# A nanobody against Thermus competence protein PilW

The starting design is a nanobody (VHH) that lies across the strands and adjoining loops of competence protein PilW from Thermus, here possibly a single domain. All structures and binding outcomes below are computed, not measured.

Target sequence: MAEKGLRLSGTLLGPVSVAILESKEGYLVVPAGSPIPGTEAVVRQVEEGSVTLALKEETLNLSLVQAGGGQ

Starting design: QVQLVESGGGMVQPGGSLRLSCAASGFTFSDYYSSWVRRAPGKGPEWVSYINSIFNAIIYADSVKGRFTISRDNAKNTLYLQMNSLKPEDTALYYCARISVSGGKPKMYWGQGTQVTVSS

Structure prediction before any mutation:
Amino acid sequence: MAEKGLRLSGTLLGPVSVAILESKEGYLVVPAGSPIPGTEAVVRQVEEGSVTLALKEETLNLSLVQAGGGQ
Amino acid sequence: QVQLVESGGGMVQPGGSLRLSCAASGFTFSDYYSSWVRRAPGKGPEWVSYINSIFNAIIYADSVKGRFTISRDNAKNTLYLQMNSLKPEDTALYYCARISVSGGKPKMYWGQGTQVTVSS
């Protein structure tokens, strides 16, 4: 994930929650259960301020990175 | 103020086709994320398809690939889902979910949905 320049920028909780990922080209929004475009990772679960990813056979966790003092 | 209204649902036999529409009113949505979500009877909601316009990414759930096509008309602020080769397991309440940025904060909106029933 970091090698693609992606970081967790936000989460929006709803009937299907979404992760908001930030890249050099802008924001990418990925719903829980979806592969992340341009990667081999899949978003497994989205919680407030964090996301669980599956990459091949590994589980990865990303949390919000503070930039300027808030969510 | 902001409203998403889904339409185009109905009853159809297996193998049939339907085209769903999701019209937005209240303001013009940004193109970050537009999606269709469905909730089948007795089941939790699942994503069906979405557009991430910044990366030109159109993604479909495996269960609908090759049968459903998502599209949008930005001039009409309307999202579409063309559903072909419908199966009984596609029976669900279908609603669109879209993200707009208002006041510098992203916010998700979704409508009340349109019912699709596929039965013989």
């Amino acid at each position: 994930m970091a090698e693609k320049g992606l970081r967790l920028s936000g989460t929006l909780l709803g009937p299907v929650s979404v992760a908001i990922l930030e890249s050099k080209e802008g924001y990418l929004v990925v719903p829980a259960g979806s592969p992340i475009p341009g990667t081999e990772a899949v978003v497994r679960q989205v919680e407030e301020g964090s996301v669980t990813l599956a990459l091949k056979e590994e589980t990865l966790n990303l949390s919000l990175v503070q930039a300027g003092g808030g969510q | 103020q902001v409203q998403l209204v889904e339409s185009g649902g109905g009853m159809v036999q297996p193998g049939g086709s339907l085209r769903l529409s999701c019209a937005a009113s209240g303001f013009t949505f940004s193109d970050y994320y537009s999606s269709w979500v469905r909730r089948a009877p007795g089941k939790g909601p699942e994503w069906v398809s979405y557009i991430n316009s910044i990366f030109n990414a159109i993604i479909y759930a495996d269960s609908v690939k090759g049968r459903f096509t998502i599209s949008r008309d930005n001039a009409k602020n309307t999202l579409y889902l063309q559903m072909n080769s419908l199966k009984p397991e596609d029976t669900a309440l279908y609603y669109c979910a879209r993200i707009s940025v208002s006041g510098g904060k992203p916010k998700m909106y979704w409508g009340q949905g349109t019912q699709v029933t596929v039965s013989s």

Numbering is sequential along each chain and follows no antibody scheme. The binder's Y33, in CDR1, rests on target V18, V29 and P31, while I99, P106 and M108 of CDR3 cover target L12, V18, I20 and V29. In CDR2, Y50 hydrogen-bonds to target S34 and the P35 backbone, and N52 and F55 meet target L28. Framework residues V37, P45, W47 and W110 lie against the target loops around P15 and G33.

## Y to Q at position 33, N to Q at position 52

In the double glutamine variant, predicted recognition of the target is poorer than in the starting design. No reliable pose emerges. Removing the ring from target V18, V29 and P31 may cost hydrophobic contact, but the longer amide beside target L28 could also matter. The start remains the working design.

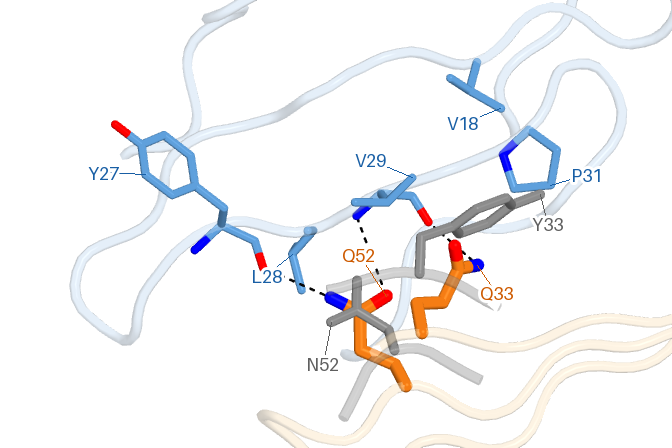
N to Q at 52 and Y to Q at 33 near target V18, L28, V29 and P31, with old side chains gray, new ones orange and target residues blue. In every panel, a dashed line is a polar contact in that particular model; the text counts only contacts that most of the models share.

## Y to L at position 33

If leucine replaces this tyrosine, binding is predicted to go down. The variant cannot be placed with confidence. Leucine is nonpolar but shorter and branched, suggesting that hydrophobicity alone does not satisfy target V18, V29 and P31. Tyrosine stays.

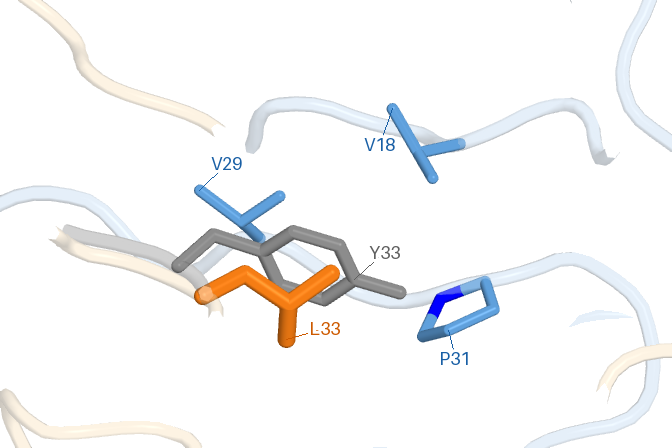
Y to L at 33, with target V18, V29 and P31.

## Y to V at position 32, F to Y at position 55

The computed outcome of this pair is no real change in binding. In CDR1, V32 gives up the contact with target Y27. Y55 trades packing against target E25 and L28 for a hydrogen bond to the E25 backbone. Binder Y50, I99 and P106 also lose interactions, so the new bond may offset some losses. Neither change is kept.

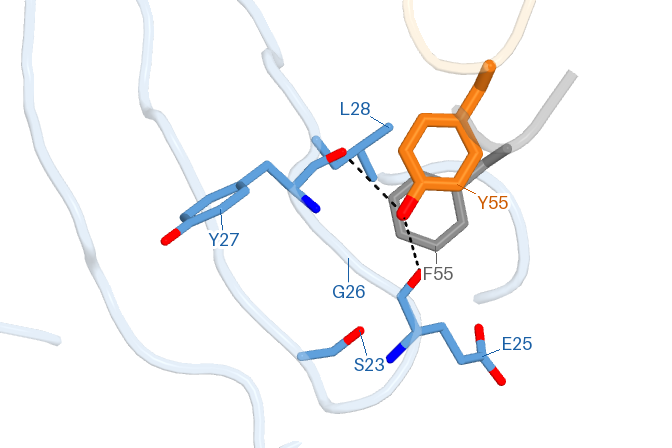
F to Y at 55, with target E25, Y27 and L28.

## F to E at position 55, M to E at position 108

With these glutamates, the modelled association seems to deteriorate sharply, and no dependable pose remains. E55 would bring negative charge near target E25, while E108 would put a carboxylate against nonpolar target L12 and V18. Either could be responsible, and both are discarded.

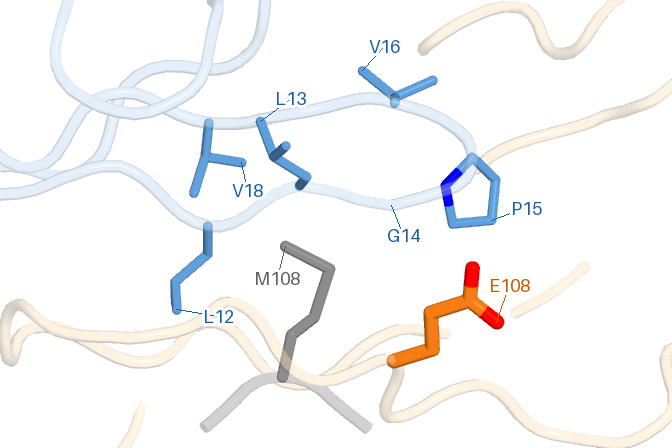
M to E at 108, overlaid on the earlier pose, with target L12, V16 and V18.

## M to Y at position 108

In the Y108 variant, predicted recognition is improved over the working design. This CDR3 tyrosine retains methionine's contacts with target L12 and V18, reaches L13 and G14, and hydrogen-bonds to the V16 backbone. A broad ring with a polar tip plausibly suits a hydrophobic patch edged by exposed backbone.

Among other shifts, binder W47 gains a hydrogen bond to the backbone of target G33, while binder Y50 loses its bond to target P35. This variant becomes the working design.

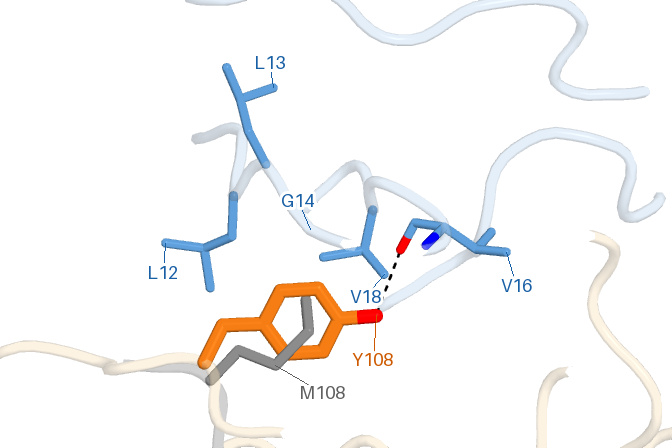
M to Y at 108, with target L12, L13, G14, V16 and V18.

## F to K at position 55

If lysine takes this CDR2 position, binding is expected to fall steeply. The phenylalanine lies along target E25 through L28, whereas the lysine variant has no trustworthy placement. A possible salt bridge to target E25 apparently cannot replace the ring's packing. F55 stays.

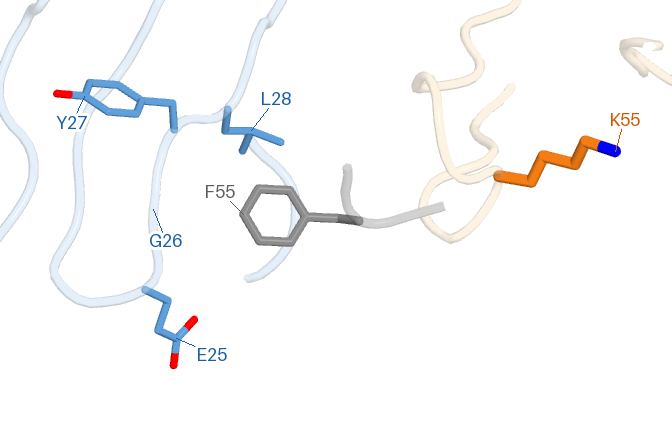
F to K at 55, overlaid on the earlier pose, with target E25 through L28.

## Y to L at position 33, alongside Y108

The predicted outcome of leucine in this background is a large loss of binding. L33 still touches target V29 but no longer reaches V18 or P31, and binder N52 loses its packing against target V29. Fresh contacts from binder W47, I99 and Y108 do not compensate. The ring's span appears important, and tyrosine is retained.

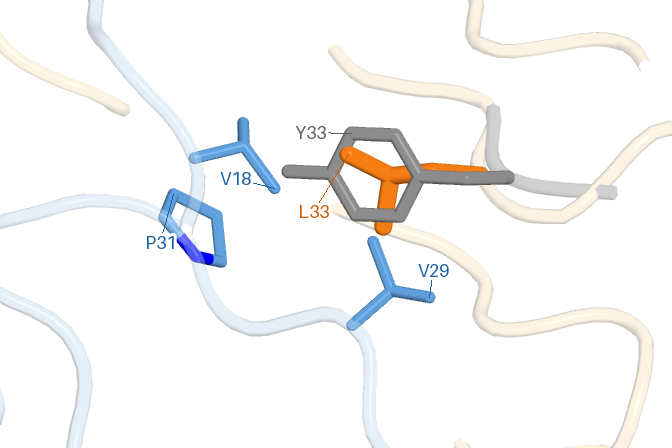
Y to L at 33, beside target V18, V29 and P31.

## Y to F at position 50

With phenylalanine here, the computed association seems to deteriorate greatly. Y50 rests against target P31 and S34 and hydrogen-bonds to S34; the variant's pose is uncertain. Because only the hydroxyl is removed, the missing hydrogen bond is the likely cause. The change is dropped.

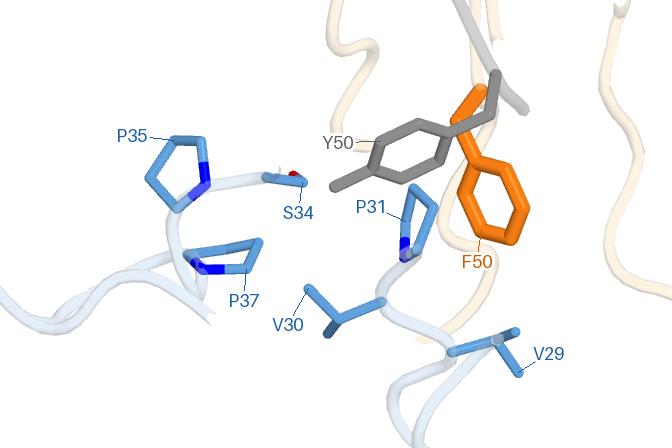
Y to F at 50, with target P31, S34 and P35.

## N to I at position 52, Y to T at position 108

In this variant, predicted recognition is far poorer than in the working design, with no convincing pose. Isoleucine's side chain cannot reproduce the hydrogen bond that N52 now makes to the backbone of target V29. Threonine is probably too short to cover target L12 through G14 and reach V16. The effects cannot be separated, and neither change is adopted.

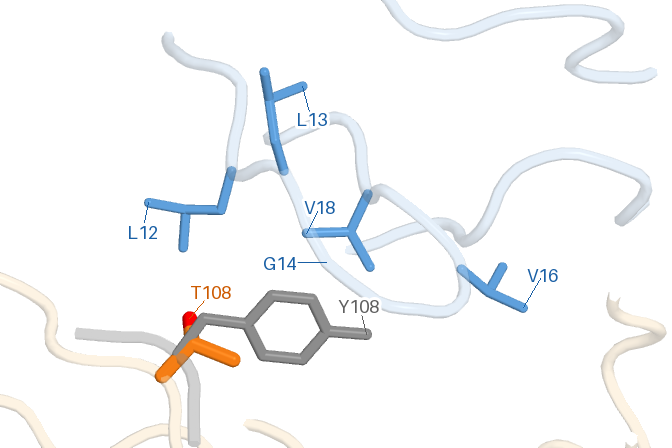
Y to T at 108, overlaid on the earlier pose, with target L12, G14, V16 and V18.

## Y to V at position 32

If valine alone is introduced here, binding is predicted to stay about flat. Y32 touches target V29 in the working design, while V32 finds no lasting partner. Binder I54 picks up target Y27, and binder V37 and F55 lose some contact. The ring at 32 seems dispensable, but the working design is unchanged.

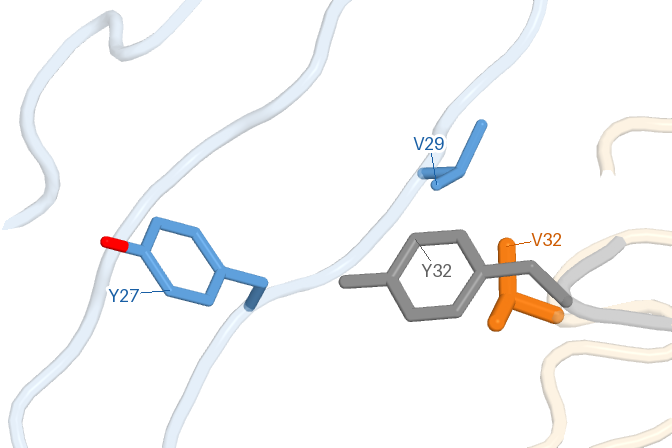
Y to V at 32, with target Y27 and V29.

## Y to T at position 33

The modelled outcome of threonine is a large loss of binding. The complex has no well-defined pose, but a small, partly polar side chain would presumably leave much of target V18, V29 and P31 uncovered. Y33 remains.

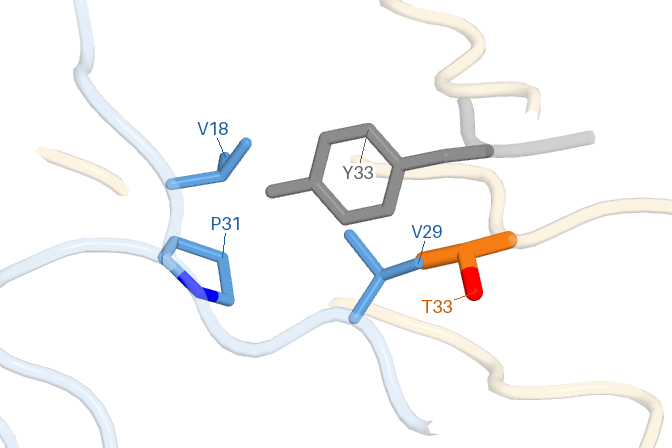
Y to T at 33, with target V18, V29 and P31.

## Y to F at position 32, K to R at position 107

With this pair, the predicted association seems to improve. F32 contacts target Y27 as well as V29, and binder I99 regains target V29. At 107, in CDR3, neither lysine nor arginine engages the target consistently. The less polar ring may fit its neighbors better, but an indirect contribution from arginine cannot be excluded. Both changes join Y108 in the working design.

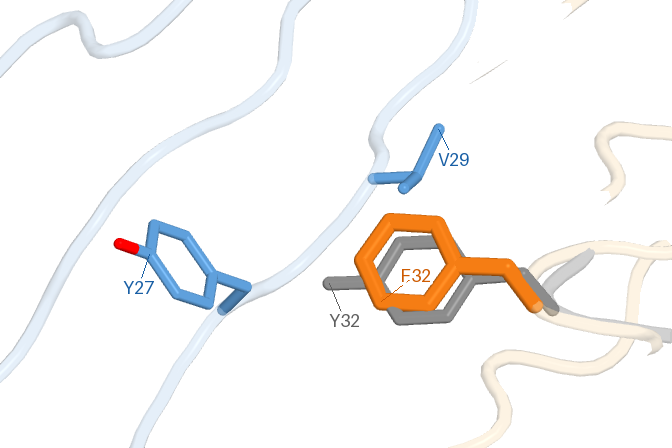
Y to F at 32, with target Y27 and V29.

## V to I at position 101, G to R at position 104

In this variant, computed recognition is about equal to that of the working design. Neither CDR3 position holds a stable contact with the target before or after, which probably explains why added bulk and charge matter little. Neither change is carried forward.

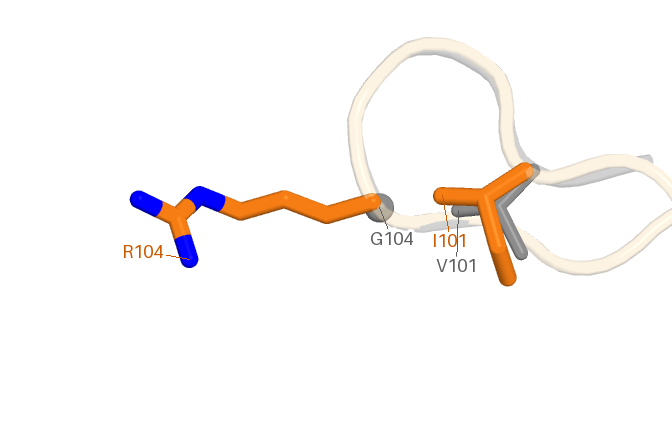
V to I at 101 and G to R at 104, with no target residue near enough to draw.

## Y to M at position 33, N to Q at position 52

If both changes are applied, binding is expected to drop sharply. M33 keeps target V29 but loses V18 and P31. Q52 preserves the hydrogen bond to the target V29 backbone, yet no longer nestles against L28 and V29. Binder I59 and I99 also lose contacts. Thinner packing is a plausible cause, though neither change is isolated. Both are set aside.

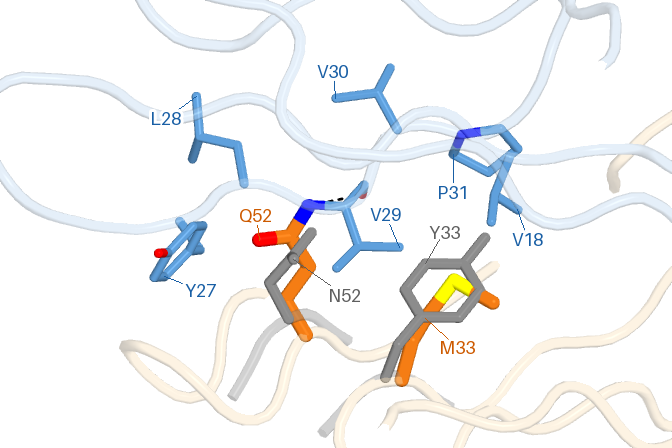
N to Q at 52 and Y to M at 33, with target V18, L28, V29 and P31.

## Y to H at position 50

The predicted outcome of histidine is a loss of binding. H50 still touches target P31 and hydrogen-bonds to S34, but its packing against S34 disappears; binder W47 gains target P35. Taken with the phenylalanine variant, this suggests that the site favors both a hydrogen-bonding group and tyrosine's reach. Y50 stays.

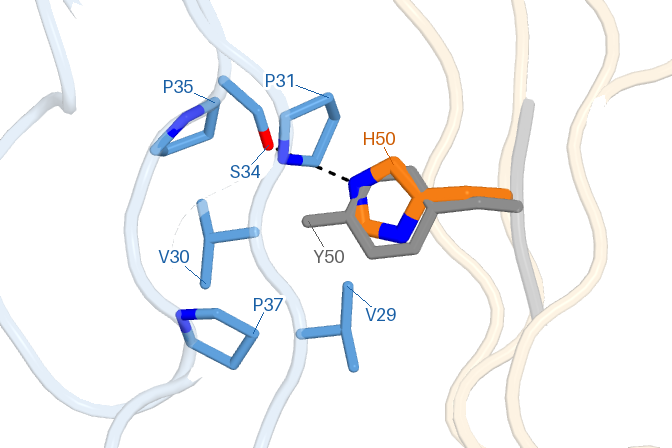
Y to H at 50, with target P31, S34 and P35.

## Y to I at position 33, N to Y at position 52

With these changes, the modelled association seems to deteriorate severely, leaving no credible pose. Isoleucine removes the ring over target V18, V29 and P31, while tyrosine may crowd the spot where N52 bonds to the target backbone. Their separate costs are unknown, and neither is kept.

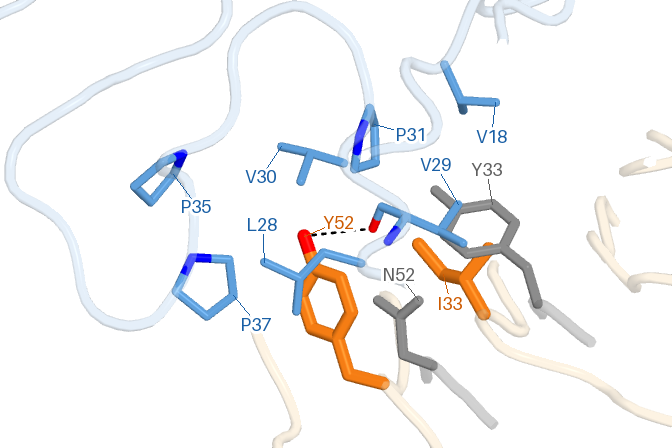
N to Y at 52 and Y to I at 33, with target V18, L28, V29 and P31.

## The resulting design

The best design carries Y to F at position 32, K to R at position 107 and M to Y at position 108. It is predicted to bind far better than the start, with moderate confidence in the modelled interface.

Final sequence: QVQLVESGGGMVQPGGSLRLSCAASGFTFSDFYSSWVRRAPGKGPEWVSYINSIFNAIIYADSVKGRFTISRDNAKNTLYLQMNSLKPEDTALYYCARISVSGGKPRYYWGQGTQVTVSS

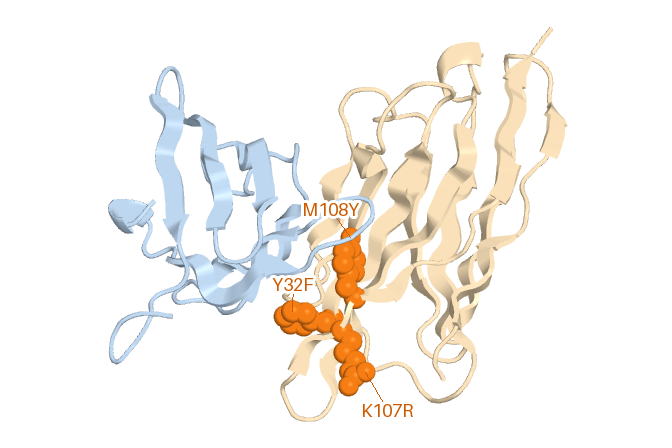
The whole final complex, target pale blue and binder pale orange, with side chains that differ from the start as orange spheres.

## What this target wants from a binder

The predictions favor aromatic side chains spread over the target's nonpolar strands, with hydrogen bonds at the edges. On the binder, they favor tyrosine at 33 to span target V18, V29 and P31, at 50 to both touch and hydrogen-bond to target S34, and at 108 to cover target L12 and V18 while reaching the V16 backbone.

Binder position 55 suits an uncharged aromatic ring. Asparagine is the safest choice at 52, although it is never changed alone. F32 and R107 are favored as a pair, and positions 32, 101 and 104 tolerate some variation.

The predictions argue against smaller, nonaromatic side chains at 33, removal of the hydroxyl at 50 and lysine at 55. On the weaker evidence of paired changes, they also disfavor glutamate at 55 or 108 and threonine at 108.